The target was a transcription factor zinc-finger domain-containing protein from Verrucomicrobiaceae.

Target sequence: MKVSTHTCPVCGFDQLKEAPRSKSGSASFEICPACGFQFGVSDDDDGLTYDEWREDWITRGMEWSSRGIKTPRGWKPEALLKSVLKKKK

Starting minibinder sequence: SNRLLSKKELLSVLIDFLIEVKKFAGDDLKLFNNVVNIANEVYETLSKGPVSPARVASKMRKLLSKQDDPRYDEIAQIFASVFKKYAQ

Predicted structure:
Amino acid sequence: MKVSTHTCPVCGFDQLKEAPRSKSGSASFEICPACGFQFGVSDDDDGLTYDEWREDWITRGMEWSSRGIKTPRGWKPEALLKSVLKKKK
Amino acid sequence: SNRLLSKKELLSVLIDFLIEVKKFAGDDLKLFNNVVNIANEVYETLSKGPVSPARVASKMRKLLSKQDDPRYDEIAQIFASVFKKYAQ
């Protein structure tokens, strides 16, 4: 079985199991364990942008969101976030 | 796609979800039965007409997030995984 990983566009977490959107635009419905954003829900149902969720998450201290999925060893949210913000230009 | 889920499709996703939850819960019948109750609430709340995939996933996420047991975050991921085939 091949395992691919994808980067969360909100917080930069780099071990998502699915792309947030398929090429056809269909949401993955995956929940990012780091920032808590759910693709297809936080945006499509709740109407929040990636930027809005990110700003709230930063304000709350960039804490690991998931209670059940363990924080990966060496997770550094500031560095990952910097990479995401650099790409937004 | 911007499709709506029918009552039958909603029931099908919830059944598929509970099958996977049973595998996850193993012999922990209290956990499984509580998730069955949550699935029933989603069904009763949303089965009155066609419903958007986002609305279904949102309701499920909210109910699972209220539970104090951290295993419910993995159960939420199980739902997301099962659900995506119904969202095309």
């Amino acid at each position: 079985m091949k395992v691919s990983t994808h980067t969360c566009p909100v917080c930069g977490f780099d071990q998502l199991k699915e792309a947030p959107r398929s090429k056809s635009g269909s949401a993955s419905f995956e929940i990012c364990p780091a920032c808590g954003f759910q693709f297809g829900v936080s945006d499509d149902d709740d109407g929040l942008t990636y930027d809005e969720w990110r700003e709230d998450w930063i304000t709350r201290g960039m804490e690991w969101s998931s209670r059940g999925i363990k924080t990966p060893r060496g997770w550094k949210p500031e560095a990952l976030l910097k990479s995401v913000l650099k790409k937004k230009k | 796609s911007n499709r709506l889920l029918s009552k039958k499709e909603l029931l099908s996703v919830l059944i598929d979800f509970l099958i996977e939850v049973k595998k996850f819960a193993g012999d922990d019948l209290k956990l499984f039965n509580n998730v069955v109750n949550i699935a029933n609430e989603v069904y009763e709340t949303l089965s009155k007409g066609p419903v958007s995939p986002a609305r279904v996933a949102s309701k499920m996420r909210k109910l699972l997030s209220k539970q104090d047991d951290p295993r419910y975050d993995e159960i939420a991921q199980i739902f997301a995984s099962v659900f995506k085939k119904y969202a095309q």

All structures and outcomes here were predicted rather than measured, and real binding may differ.

## Step 1: D73Q and F83E

The D73Q, F83E variant was predicted to bind far less avidly than the starting design. In the binder's fourth helix, D73 had formed a salt bridge with target R67, and F83 had rested against target F29. The variant could not be placed reliably. Removing one charge or putting another beside an aromatic ring could each have been responsible.

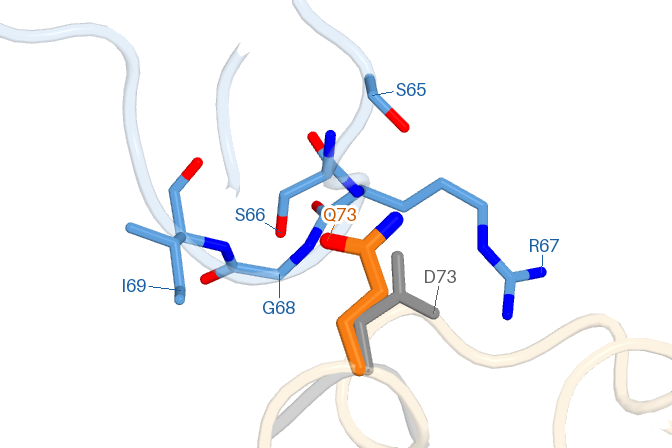
D73Q overlaid on the earlier pose near target R67, with the old side chain gray, the new one orange and target residues blue. In every panel, a dashed line is a polar contact in that particular model; the description keeps to bonds found in a majority of the models.

## Step 2: K84R

Our calculations indicated that K84R strongly favored complex formation. Like lysine, this fourth-helix arginine paired with target E18, but it also lay against target S28 and hydrogen-bonded to its backbone. Its broad guanidinium group apparently served both partners at once. This variant became the current lead.

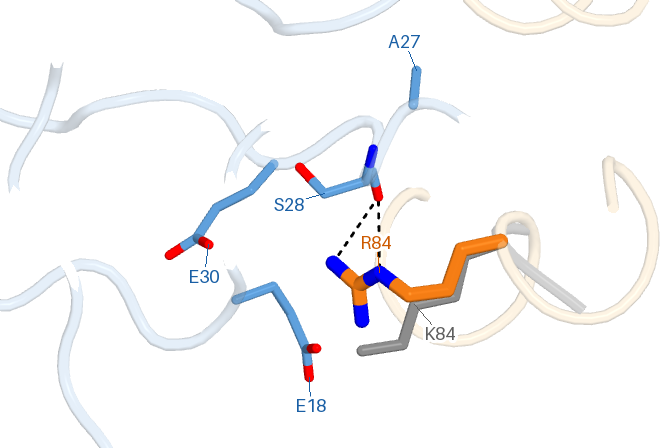
K84R beside target E18 and S28.

## Step 3: P53K and P70V

As modelled, P53K with P70V left the binder holding on far less tightly than the current lead. Position 53, in the third helix, still grazed target F29, and position 70, in the fourth, still met target R67. The contacts did not explain the drop, though proline's rigidity may have mattered.

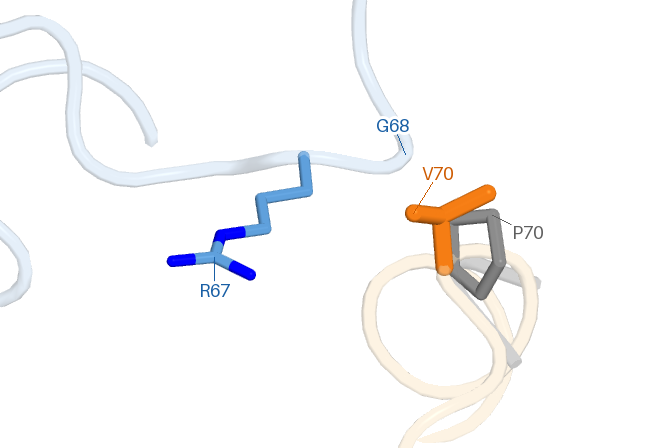
P70V beside target R67 and G68.

## Step 4: A80R

The A80R variant was expected to bind much less avidly than the current lead. The fourth-helix alanine had sat against target F29, and with arginine no dependable arrangement emerged. A long, charged side chain presumably fitted poorly where a methyl group had met the ring.

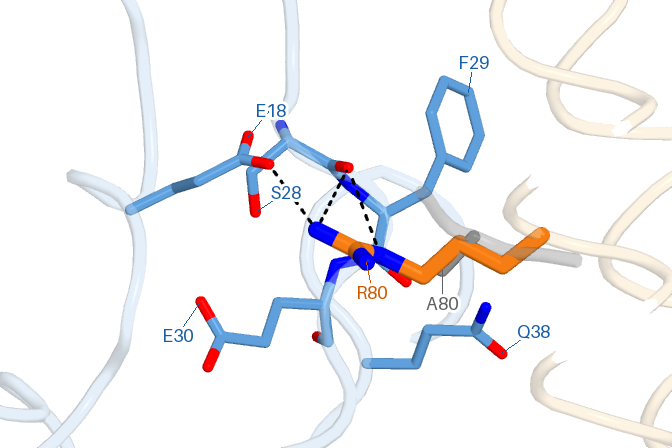
A80R near target F29, E30 and Q38.

## Step 5: R61F and D73Q

By our calculations, R61F with D73Q strongly disfavored complex formation. R61, in the third helix, had contacted target I31 and hydrogen-bonded to target Q38, a bond phenylalanine's side chain cannot make. D73Q again removed the charge facing target R67. The variant's placement was uncertain, and neither replacement could be blamed alone.

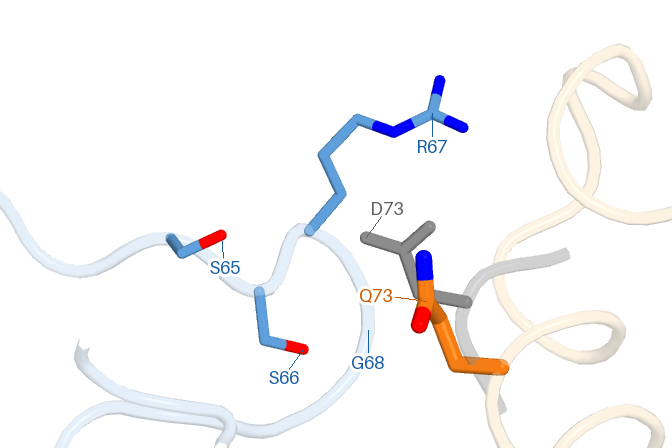
D73Q near target S66, R67 and G68.

## Step 6: A54S and A76M

A54S with A76M left predicted binding about as tight as before. Serine, in the third helix, kept alanine's contacts with target D44 and D45 and added a hydrogen bond to the target's G40 backbone. Methionine, in the fourth, reached target I31 more fully, but binder Q77 lost its packing there, perhaps offsetting the gains. Neither replacement was kept.

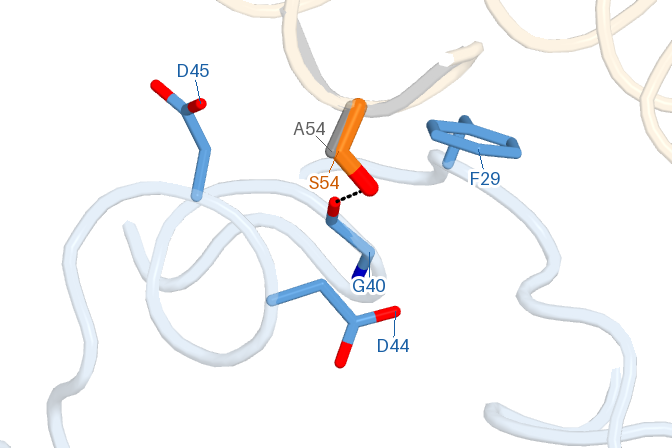
A54S among target G40, D44 and D45.

## Step 7: D73K and A76M

The D73K, A76M variant was expected to bind far less avidly than the current lead, and its position on the target was unresolved. Since M76 had just been tolerated, suspicion fell on the lysine, which put a positive charge where aspartate had paired with target R67.

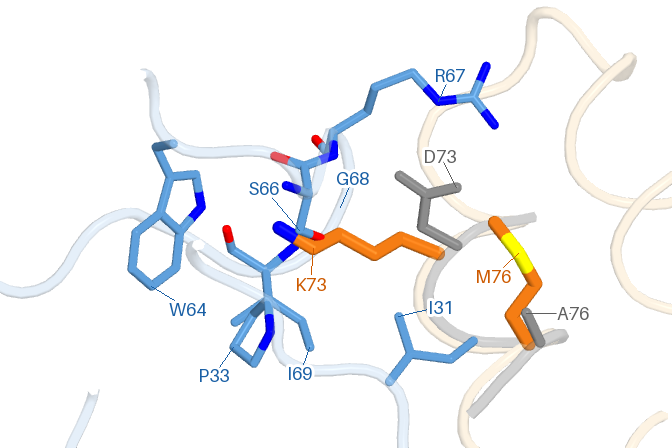
D73K and A76M overlaid on the earlier pose, near target R67 and I31.

## Step 8: D73S

Our calculations indicated that D73S alone strongly disfavored complex formation. Serine hydrogen-bonded to the backbone of target R67 and G68, but gave up aspartate's salt bridge and packing with R67. Neutral hydrogen bonds, it seemed, could not substitute for a carboxylate at this loop.

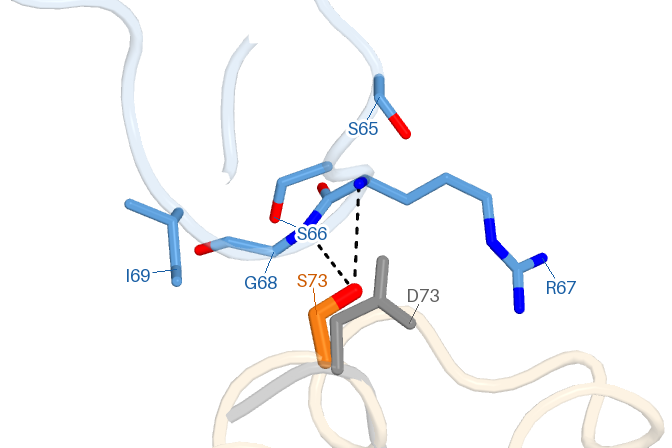
D73S beside target R67 and G68.

## Step 9: A54G and Q88M

A54G with Q88M was predicted to leave the binder attached less tightly. Alanine had leaned on target D44 and D45, whereas glycine only skimmed that surface and may also have loosened the helix. At the binder's tail, residue 88 brushed target S26 either way.

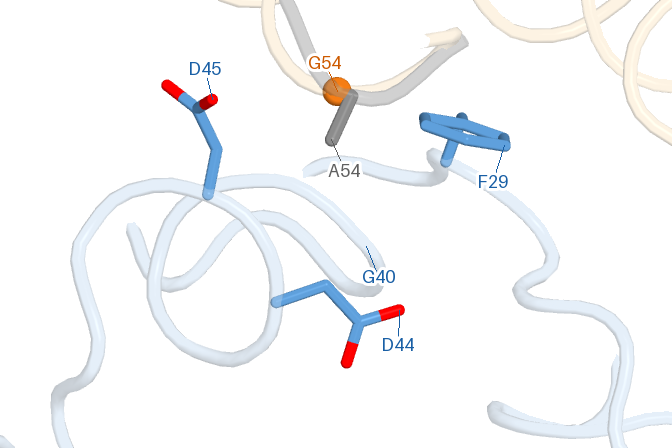
A54G near target G40, D44 and D45.

## Step 10: A54S and E74I

The A54S, E74I variant was predicted to bind far more avidly, and it became the current lead. Serine again added a bond to the target's G40 backbone. In the fourth helix, E74 had made no lasting target contact, and isoleucine only grazed target G68. The neutral result in step 6 suggested that E74I contributed, but it was never tried alone, and so faint a contact explained little.

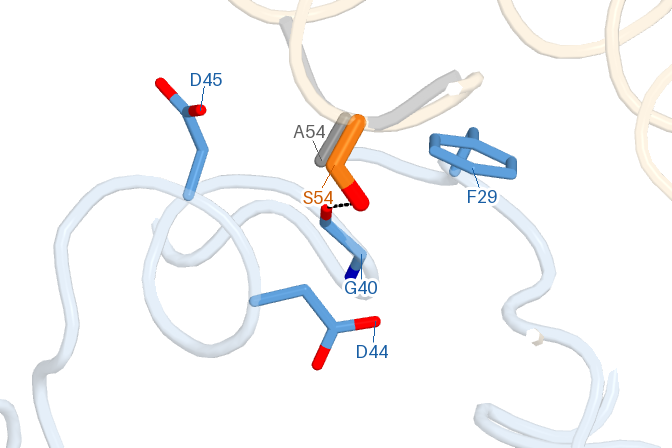
A54S beside target G40, D44 and D45.

## Step 11: R55A and I74R

In our calculations, R55A with I74R weighed heavily against complex formation. Alanine removed the third helix's salt bridge to target D45. Meanwhile, R74 settled against target G68, and binder D73 traded hydrogen bonds to target S66 and G68 for packing with R67. Either disturbance could have been costly.

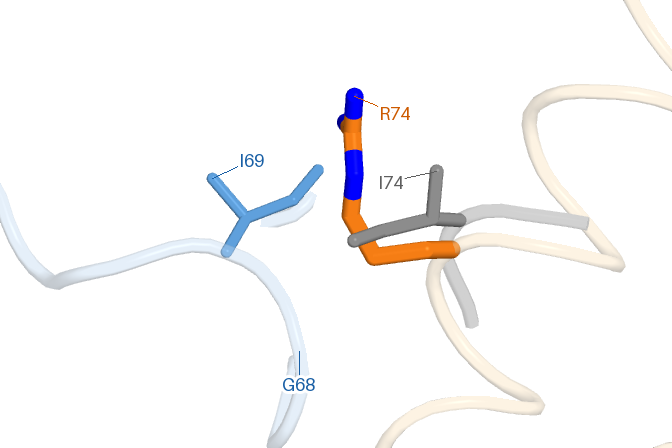
I74R beside target G68 and I69.

## Step 12: R55K and F83I

R55K with F83I was expected to tighten binding, and both passed into the current lead. Lysine preserved the salt bridge to target D45 and also nestled against that residue, while isoleucine took over phenylalanine's contact with target F29. Binder S54 lost its packing with target D44 and D45. Each replacement kept its chemical character, and either may have improved the fit.

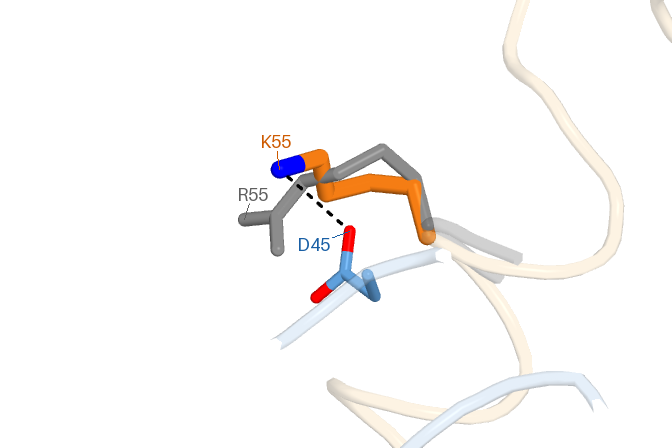
R55K beside target D45.

## Step 13: S54K and K55H

The S54K, K55H variant was predicted to bind less avidly than the current lead. K54 gained a salt bridge to target D44 but gave up serine's bond to target G40. H55 lost the bridge to target D45, and binder P53 lost its packing with target F29. The new charge pair apparently could not cover those losses.

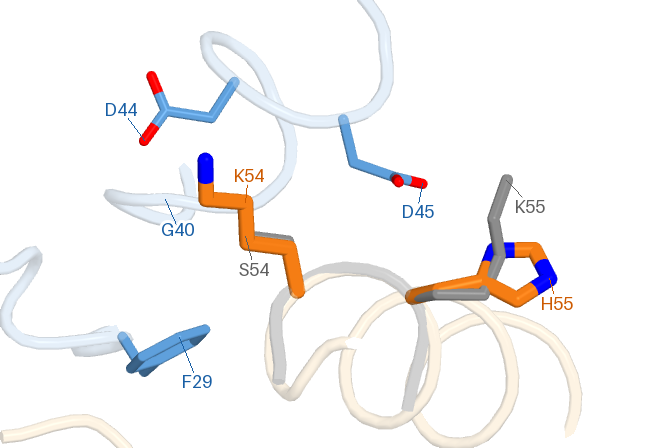
S54K and K55H near target F29, G40, D44 and D45.

## Step 14: A80M and R84A

Our calculations indicated that A80M with R84A disfavored complex formation. Methionine reached target I31 as well as F29, but A84 surrendered the salt bridge to target E18 and the bond to S28. Binder K55 and S58 also lost their polar links to target D45, while binder S54 switched its bond from G40 to D45. Both the missing arginine and the added bulk were plausible causes.

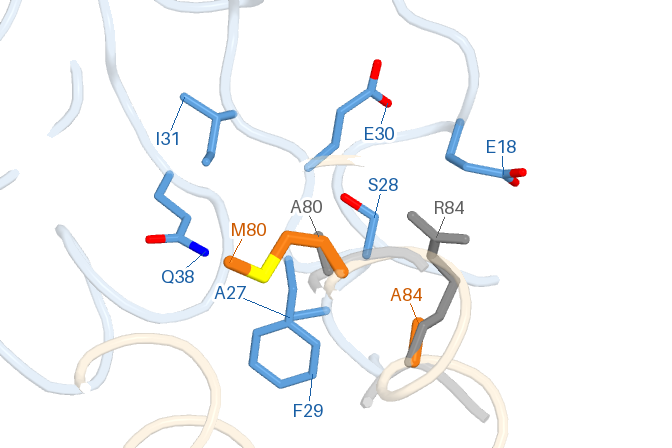
A80M and R84A among target E18, S28, F29 and I31.

## Step 15: S12A and A76K

As modelled, S12A with A76K left the binder holding on about as tightly, and neither was kept. Position 12, in the first helix, had no stable target contact either way. Lysine met target I31 more fully than alanine had, while binder R61 lost its bond to target Q38, possibly an even trade.

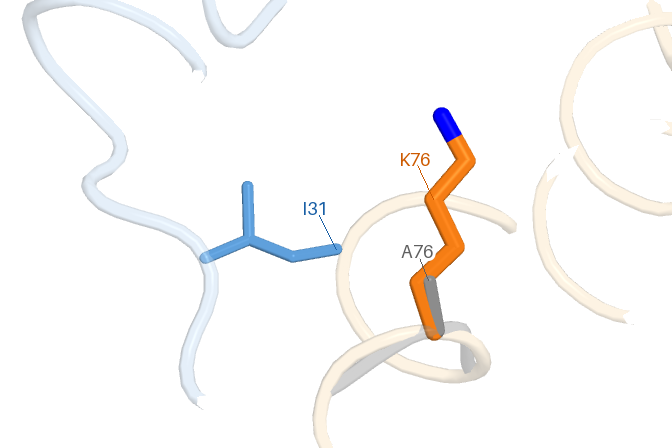
A76K beside target I31.

## Step 16: R84K and A87F

The R84K, A87F variant was expected to bind less avidly than the current lead. Lysine retained the bridge to target E18 but lost the S28 backbone bond, reversing step 2. Residue 87 exchanged its contact with target F29 for a backbone bond to target S26, and binder R61 and D73 also lost hydrogen bonds. R84K likely contributed, though A87F may have too.

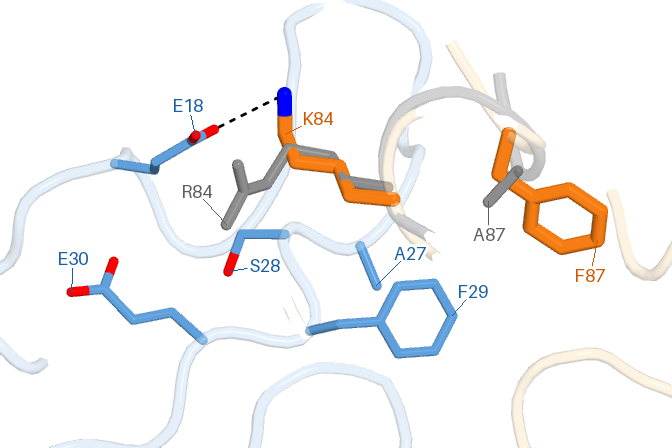
R84K and A87F near target E18, S28 and F29.

## Step 17: K30E and A76M

Our calculations indicated that K30E with A76M was roughly neutral toward complex formation, so the current lead stood. Binder position 30, in the second helix, never steadily engaged the target. Methionine again lay against target I31, while binder R61 lost its bond to target Q38, perhaps cancelling any benefit.

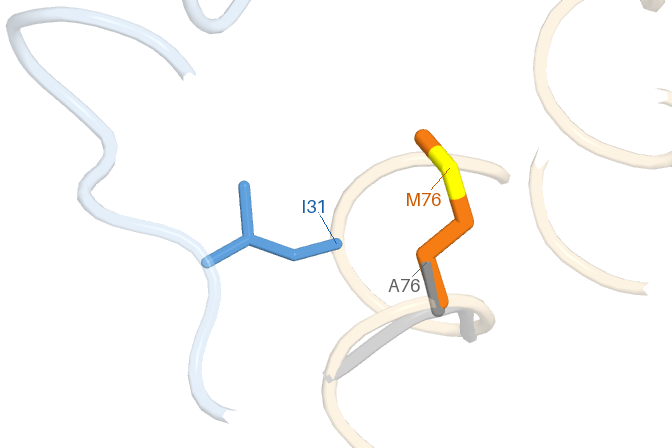
A76M beside target I31.

## What the predictions favored

The best design came from step 12 and was predicted to bind far better than the start. It carried A54S, R55K, E74I, F83I and K84R.

Final sequence: SNRLLSKKELLSVLIDFLIEVKKFAGDDLKLFNNVVNIANEVYETLSKGPVSPSKVASKMRKLLSKQDDPRYDIIAQIFASVIRKYAQ

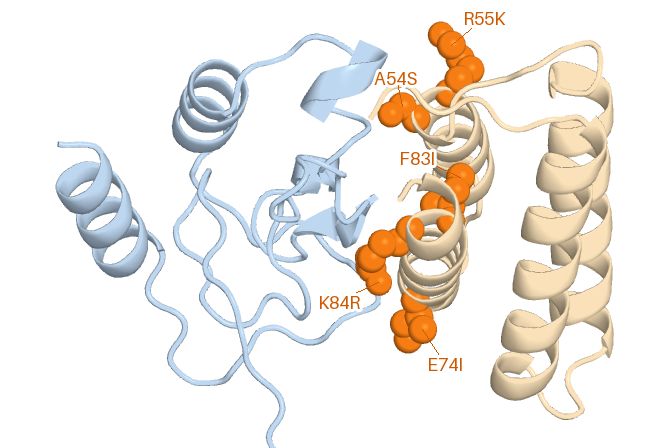
The whole final complex, with the target pale blue, the binder pale orange and side chains differing from the start as orange spheres.

So what did this target want? The predictions favored a nonpolar patch around target F29, built from binder P53, A57, A80, I83 and A87 on the third and fourth helices. Around it, they favored specific polar partners: arginine at 84 for target E18 and S28, a positive side chain at 55 for target D45, and aspartate at 73 for the target's S66 to G68 loop. Binder S54, S58, R61 and Q77 supplied further hydrogen bonds, and isoleucine at 74 accompanied a large gain.

The predictions argued most directly against serine at 73 and arginine at 80. Paired replacements also counselled against other substitutes for D73, removing both interface prolines, or dropping the positive charge at 55, 61 or 84. Larger side chains at 76 were tolerated, but their extra contact brought no predicted advantage.